# Lab notebook: a 94-residue minibinder against an IPT/TIG domain-containing protein from unclassified Streptomyces

Target, IPT/TIG domain-containing protein: MPASHPAGDARDTPCSHGTRTTHGPTHHYTYLAVPAVSSLNPSSGPALGGTAVTLTGSGLTYADEVRFGSVPVPFTAVSDTQIIAVAPAGVPGTVTVVVRTPAGTASGIPYQYVT

Binder, starting parent sequence: SERRRLLREALEERKTSVRQFAADARREGRPILADIIEAFVAEAENRLNSPLESDIDRAERNLDGLHANLSPYPRYRHLSRRQRYLERLRRRQQ

In silico complex, binder last:
Amino acid sequence: MPASHPAGDARDTPCSHGTRTTHGPTHHYTYLAVPAVSSLNPSSGPALGGTAVTLTGSGLTYADEVRFGSVPVPFTAVSDTQIIAVAPAGVPGTVTVVVRTPAGTASGIPYQYVT
Amino acid sequence: SERRRLLREALEERKTSVRQFAADARREGRPILADIIEAFVAEAENRLNSPLESDIDRAERNLDGLHANLSPYPRYRHLSRRQRYLERLRRRQQ
Repeated sequence: MPASHPAGDARDTPCSHGTRTTHGPTHHYTYLAVPAVSSLNPSSGPALGGTAVTLTGSGLTYADEVRFGSVPVPFTAVSDTQIIAVAPAGVPGTVTVVVRTPAGTASGIPYQYVT
Repeated sequence: SERRRLLREALEERKTSVRQFAADARREGRPILADIIEAFVAEAENRLNSPLESDIDRAERNLDGLHANLSPYPRYRHLSRRQRYLERLRRRQQ
């Protein structure tokens, strides 16, 4: 049988990924880069929604929310530079697409809802 | 906890909508869309098994996203008991 689960992860085991040690008197912190989105493909779609939109940028691996305007949407982080998200139904006009990670929120980028 | 239980109930009801949506999307030649929606449900389910509150928060955001994407379409609209209750309250306030 494969032993694919991490051992002792909930215990007092030090991590080697630049995270703090649990018993050290001082921890080293690394600031993660704030995410950025540089383009959408497509940058427009039907007001009914359902368009698969590829967001291209940086720092996207740990994205935990994507919104079109105020609406959170299903998405998958494909890589550190790409997310594929599903545009929701909306009102014709422009909304701002935003990506959030633990390191911060990417500056918004416009998406056009067309009739 | 009560929050986890309510979120799991909402997730189970949403799975029916997602199953229908994904099948239709694949039939219409959009398999990537189906895969994304199914993965989003699976992620929420896995996170609801975690003891961490941050995972529960993420699962709730996933459920909000699924609701927002499917609820405008009557074919895929399956409201949870909680959401049906909230909808009734909103209508009575009008």

Every structure here is a model, and every effect on binding is a computed judgement drawn from how a structure prediction model scored the interface, not a measurement.

## Variant 1: R90->Y

R90 sits in helix 4 of the binder. The model finds no dependable placement for the parent sequence on the target, so no contact can be assigned to this arginine. The mutation trades a long, positively charged side chain for an aromatic ring with a hydroxyl.

According to the prediction, the R90->Y variant binds the target worse than the parent sequence. Y90 has no trustworthy placement either, so the contacts cannot say why. R90 stays.

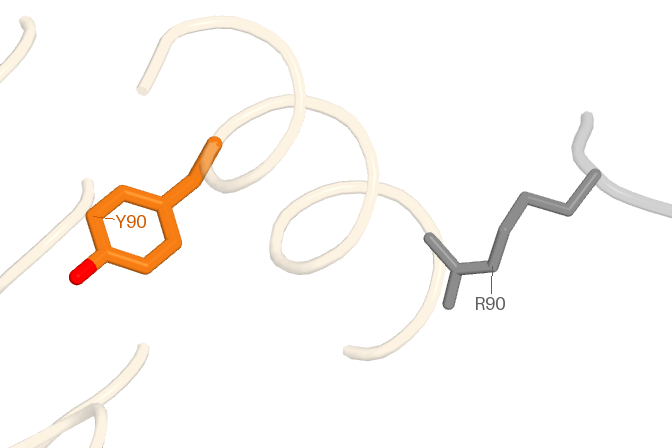
Close-up of R90->Y, old side chain gray and new one orange, with the old binder laid onto the new pose; no target residue is close enough to be drawn. Throughout, dashed lines are the polar contacts of just the one model drawn; a bond that most other predictions lack is treated as absent in the text.

## Variant 2: G65->Q

G65 is in helix 3 of the binder, and what it touches is still unknown. Glycine has no side chain; glutamine brings a long, polar one.

G65->Q in the binder: likely a poorer binder than the parent sequence. The variant's placement is as uncertain as the parent's. One possible reason is bulk, since glutamine needs space that glycine leaves free. G65 is kept.

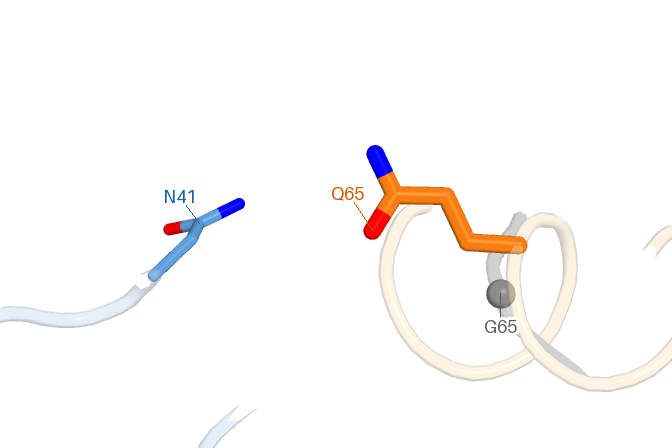
Close-up of G65->Q with the old binder laid onto the new pose, showing target residue N41.

## Variant 3: I36->N

I36 lies in helix 2 of the binder. Its partners on the target cannot yet be read from the model. The mutation replaces a greasy, branched side chain with a polar amide.

The verdict on I36->N is reduced binding, as predicted. N36 gains no reliable contact. Asparagine is a poor substitute wherever isoleucine is shielded from water, which may be the case here, whether against the target or inside the binder. The parent sequence keeps I36.

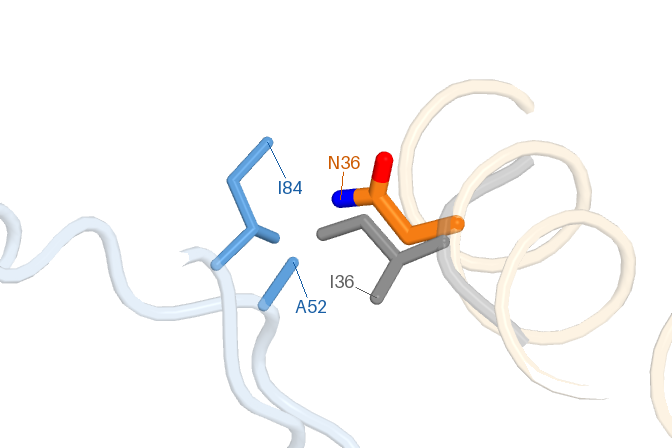
Close-up of I36->N with the old binder laid onto the new pose, showing target residues A52 and I84.

## Variant 4: A68->K

A68 is another helix 3 residue, again with no contact that can be trusted. Lysine in its place adds a long, flexible chain and a positive charge.

The A68->K variant of this binder is predicted to be a weaker binder than the parent sequence. The pose remains unsettled, so the cause is open; lysine's size and charge are both candidates. A68 remains.

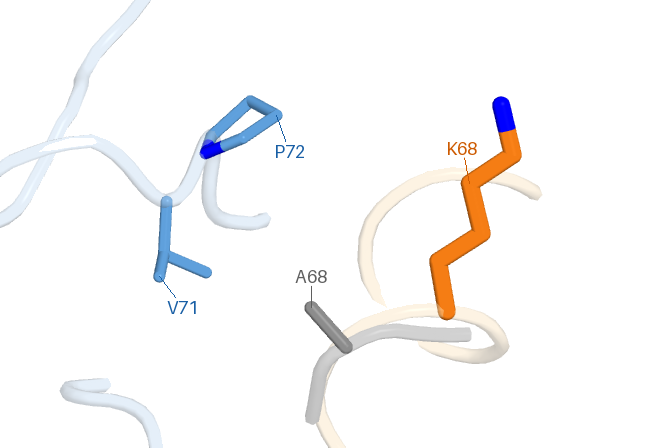
Close-up of A68->K, showing target residues V71 and P72.

## Variant 5: R58->F

R58 is near the start of helix 3 in the binder, its contacts still undefined. Phenylalanine removes the positive charge and puts a flat, nonpolar ring there instead.

According to the prediction, the R58->F variant binds the target worse than the parent sequence. F58 has no dependable placement. The lost charge may matter, though nothing in the contacts proves it. R58 carries forward.

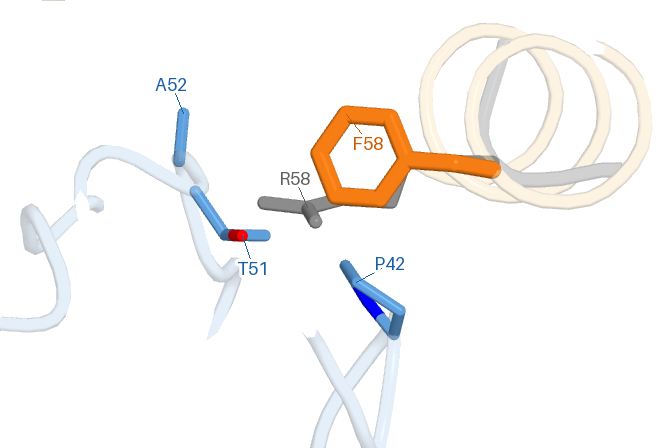
Close-up of R58->F with the old binder laid onto the new pose, showing target residues P42, T51 and A52.

## Variant 6: L66->F

L66 follows G65 in helix 3 of the binder, and no target partner can be named for it. This mutation stays nonpolar but swaps a flexible aliphatic chain for a larger, rigid ring.

L66->F in the binder: likely a poorer binder than the parent sequence. Since greasiness is largely preserved, the difference in size or shape is the likelier problem, but the model gives no reliable contact to confirm it. L66 stays.

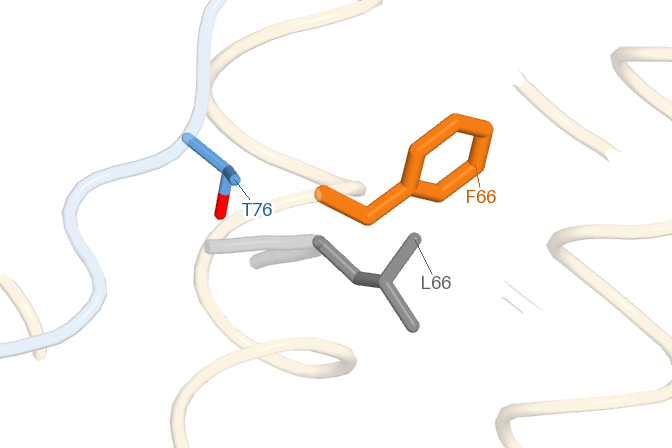
Close-up of L66->F with the old binder laid onto the new pose, showing target residue T76.

## Variant 7: N69->I

N69 sits in helix 3 of the binder, without an established partner. Isoleucine turns a polar position into a nonpolar one with a branched side chain.

The verdict on N69->I is reduced binding, again a prediction. I69 is not placed with confidence, and the contacts offer no explanation. The parent sequence retains N69.

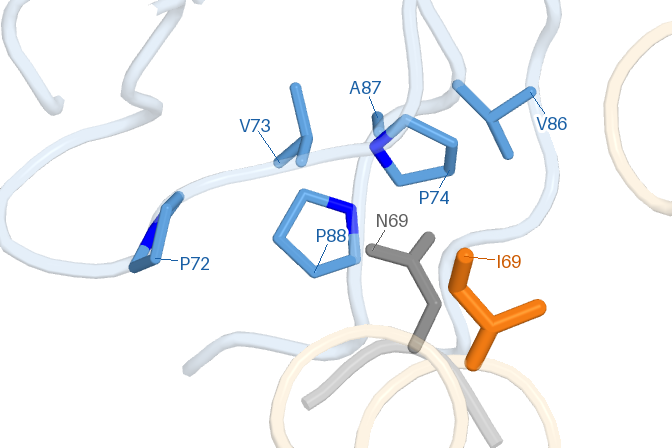
Close-up of N69->I, showing target residues P72, V73, P74, V86, A87 and P88.

## Variant 8: R58->Y

This mutation returns to R58 in helix 3 of the binder, whose role at the target is still unresolved. Tyrosine resembles phenylalanine but carries a hydroxyl, so it can form hydrogen bonds.

The R58->Y variant of this binder is predicted to be a weaker binder than the parent sequence. Y58 finds no reliable position. Like phenylalanine, tyrosine lacks arginine's positive charge, and the hydroxyl evidently does not make up the predicted loss. R58 stays.

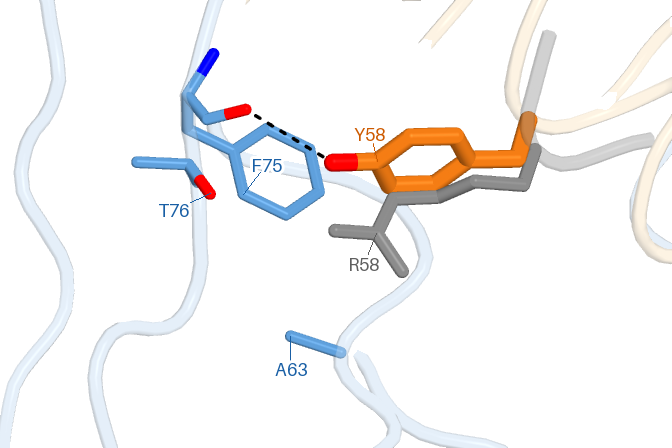
Close-up of R58->Y with the old binder laid onto the new pose, showing target residues A63, F75 and T76.

## Variant 9: R30->E

R30 is in the loop just before helix 2 of the binder, with no contact that can be assigned. Glutamate reverses its charge from positive to negative.

According to the prediction, the R30->E variant binds the target worse than the parent sequence. E30 is no better placed than R30 was. The charge reversal is the obvious suspect, but no identified partner supports it. R30 is retained.

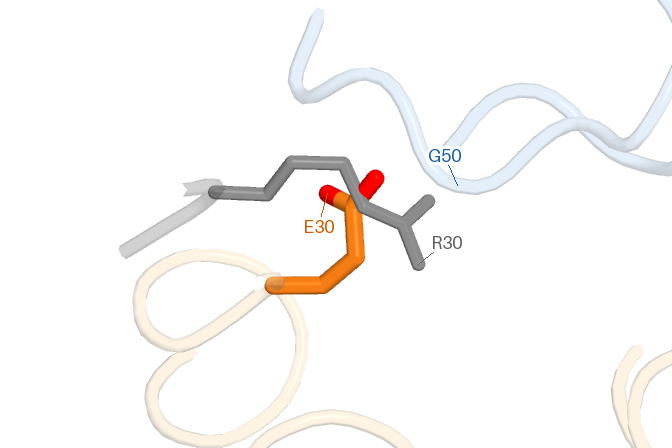
Close-up of R30->E with the old binder laid onto the new pose, showing target residue G50.

## Variant 10: Q20->E

Q20 lies in helix 1 of the binder, and its surroundings in the complex are undefined. Glutamate is almost the same size as glutamine but negatively charged.

Q20->E in the binder: likely a better binder than the parent sequence. The model now settles on a placement, yet E20 itself keeps no lasting contact with the target. The gain therefore has no direct explanation at the interface; an effect within the binder is possible but not shown. The mutation is carried forward, and the new parent sequence has E20.

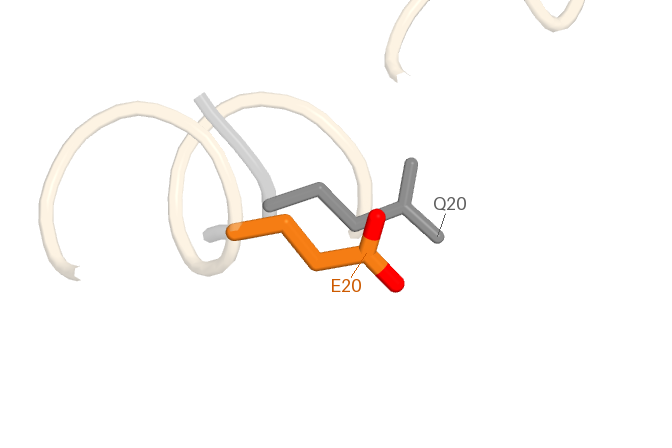
Close-up of Q20->E; no target residue is close enough to be drawn.

## Variant 11: R58->G

With a placement to read, binder R58 has a visible job: its side chain hydrogen-bonds to the backbone of target D64 and lies against that same residue. Glycine removes the side chain entirely.

The verdict on R58->G is reduced binding, by the model's estimate. The confident placement disappears. The likely reason is simple: glycine has nothing with which to make the arginine's contacts, and it also tends to loosen a helix. R58 remains in the parent sequence.

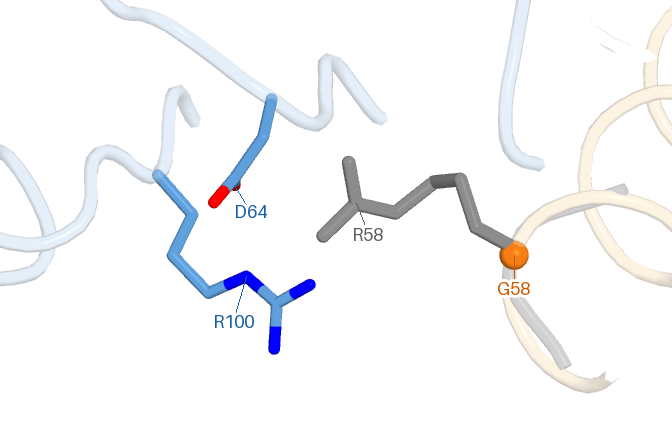
Close-up of R58->G with the variant laid onto the earlier design's pose, showing target residues D64 and R100.

## Variant 12: N69->F

Binder N69, in helix 3, rests against target P74 and V86, a nonpolar setting for a polar amide. Phenylalanine offers a large aromatic ring in its place.

The N69->F variant of this binder is predicted to be a far stronger binder than the parent sequence. F69 keeps P74 and V86 and adds target P88. A broad, nonpolar ring probably suits this patch of prolines and valine better than asparagine does. The new parent sequence carries E20 and F69.

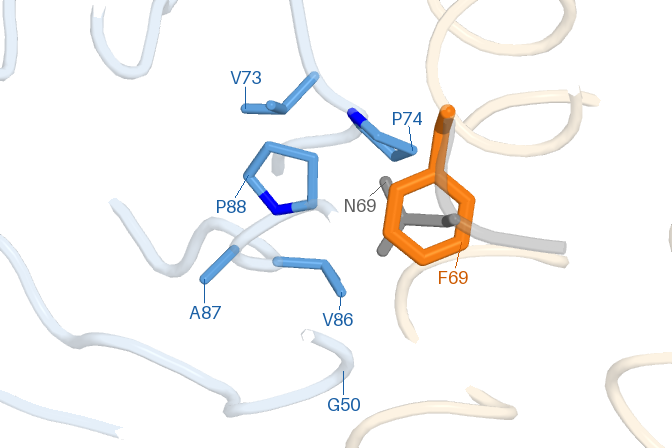
Close-up of N69->F, showing target residues G50, V73, P74, V86, A87 and P88.

## Variant 13: G65->A

Binder G65, in helix 3, makes only marginal contact with target P72 and P74. Alanine adds a single methyl group, far less than the glutamine tried here earlier.

According to the prediction, the G65->A variant binds the target much better than the parent sequence. A65 now sits snugly against target P72 and V73. The small nonpolar group probably fills space without demanding more, and alanine also favors a helix more than glycine does. The parent sequence now holds E20, A65 and F69.

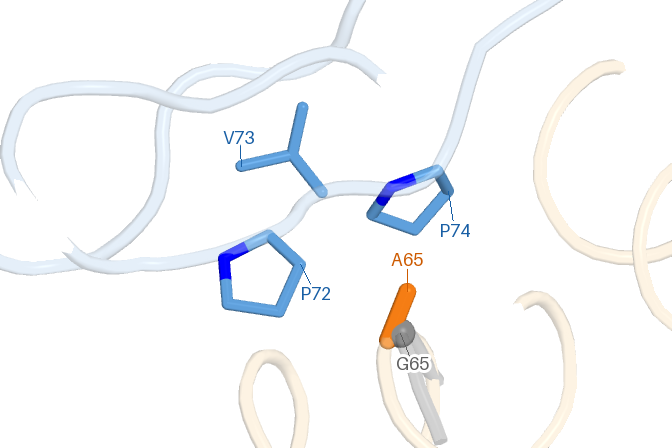
Close-up of G65->A, showing target residues P72, V73 and P74.

## Variant 14: F69->I

Binder F69 covers target P74, V86 and P88. Isoleucine, tried earlier in place of asparagine, now replaces the aromatic ring; it is still nonpolar, but smaller and not flat.

F69->I in the binder: likely a far poorer binder than the parent sequence. The confident placement is lost. Greasiness alone seems insufficient at this position; the size and aromatic character of phenylalanine appear to count. F69 is kept.

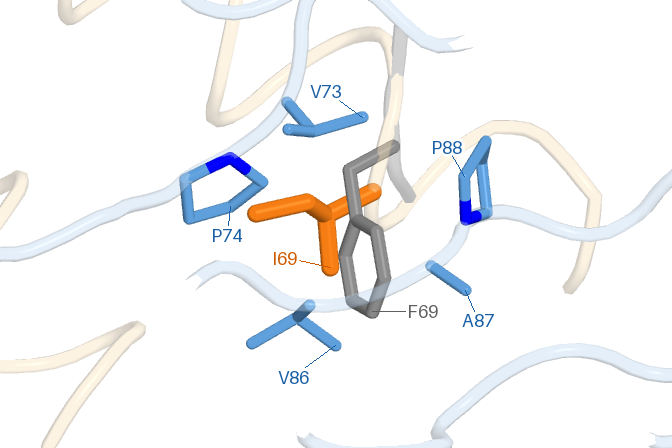
Close-up of F69->I with the variant laid onto the earlier design's pose, showing target residues V73, P74, V86, A87 and P88.

## Variant 15: S54->A

S54 is at the beginning of helix 3 in the binder and has no persistent contact with the target. Alanine removes its hydroxyl and changes little else.

The verdict on S54->A is essentially unchanged binding, as computed. A54 also lacks a lasting target contact, which fits a small change away from the interface. The parent sequence keeps S54.

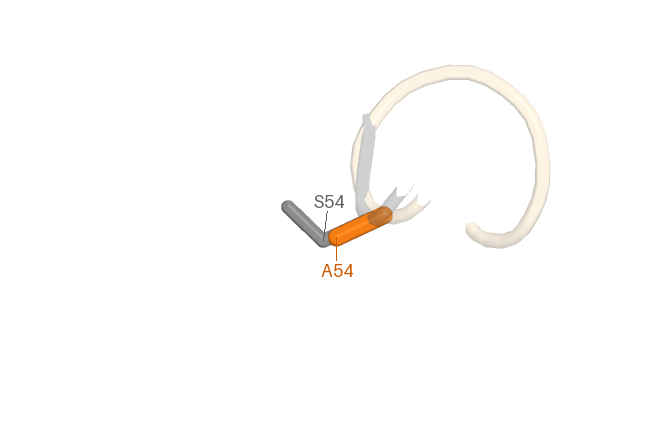
Close-up of S54->A; no target residue is close enough to be drawn.

## Variant 16: R58->N

In the current parent, the side chain of binder R58 hydrogen-bonds to the backbone of target A63 and lies against target D64. Asparagine is polar too, but shorter and uncharged.

The R58->N variant of this binder is predicted to be a far weaker binder than the parent sequence. N58 retains only a glancing contact with D64, and the hydrogen bond to A63 is gone. Asparagine is probably too short, and it lacks the positive charge that suits an acidic neighbor. R58 stays.

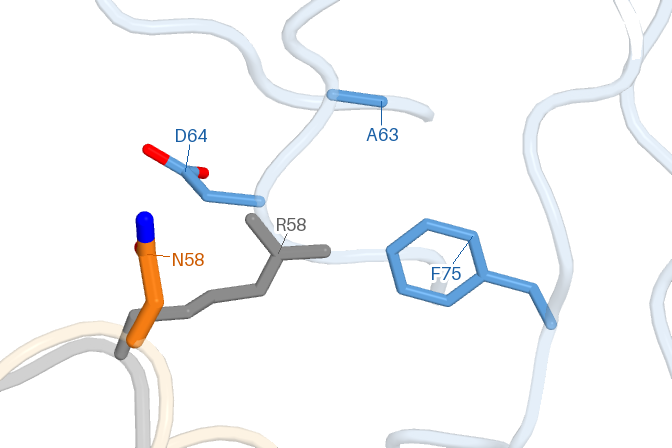
Close-up of R58->N, showing target residues A63, D64 and F75.

## Variant 17: I32->D

Binder I32, at the start of helix 2, has no stable contact with the target. Aspartate replaces its nonpolar side chain with a negatively charged one.

According to the prediction, the I32->D variant binds the target much worse than the parent sequence. The confident placement vanishes. As I32 has no steady partner to lose, the contacts do not explain the drop; a charge that disturbs the binder's own packing is one possibility. I32 is retained.

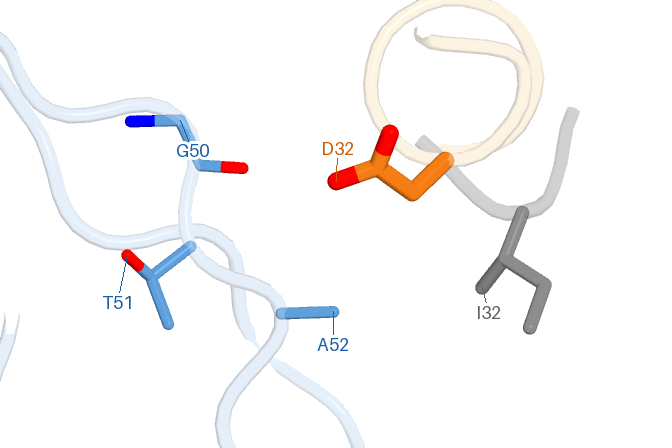
Close-up of I32->D with the variant laid onto the earlier design's pose, showing target residues G50, T51 and A52.

## The best design

The overall best by prediction is the parent sequence carrying Q20->E, G65->A and N69->F. It is computed to be far better than the starting design, with a confident interface.

Best binder sequence: SERRRLLREALEERKTSVREFAADARREGRPILADIIEAFVAEAENRLNSPLESDIDRAERNLDALHAFLSPYPRYRHLSRRQRYLERLRRRQQ

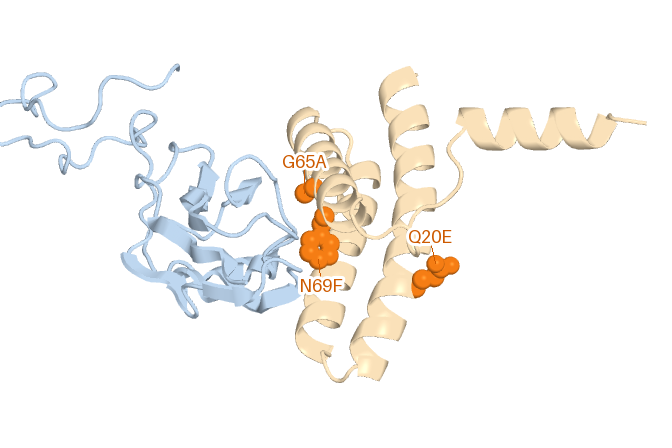
The whole complex, target pale blue and binder pale orange, with the side chains that differ from the start shown as orange spheres.

## What this target wants from a binder

The predictions favor a nonpolar surface on helices 2 and 3 of the binder, flanked by arginines. From helix 2, L33 meets target V86, I36 covers target P74, F75, I84 and V86, and F40 lies against target P74 and F75. The predicted loss with I36->N agrees with a need for a greasy side chain there.

On helix 3, position 69 favors phenylalanine: asparagine ranks lower, and isoleucine fails in both backgrounds tried. Position 65 favors alanine, with glycine too bare and glutamine worse than glycine. A68, close to target P72, also seems best left small, though lysine was tested only before a confident pose existed.

Position 58 favors arginine over all five replacements, phenylalanine, tyrosine, glycine and asparagine among them, since none offers both its reach and its charge. Nearby R61 forms a salt bridge with target D64 and hydrogen-bonds to its backbone, despite sitting close to the like-charged target R100. In the loop after helix 3, binder P72 touches target A89, and the side chain of Y73 hydrogen-bonds to the backbone of target L48. R61, P72 and Y73 were never varied, so their importance is inferred from contacts alone.

What to avoid, on these predictions, is polar or bulky replacement within the nonpolar patch and loss of the arginine facing target D64. Contacts are not the whole story: Q20->E helps and I32->D hurts without either position steadily touching the target.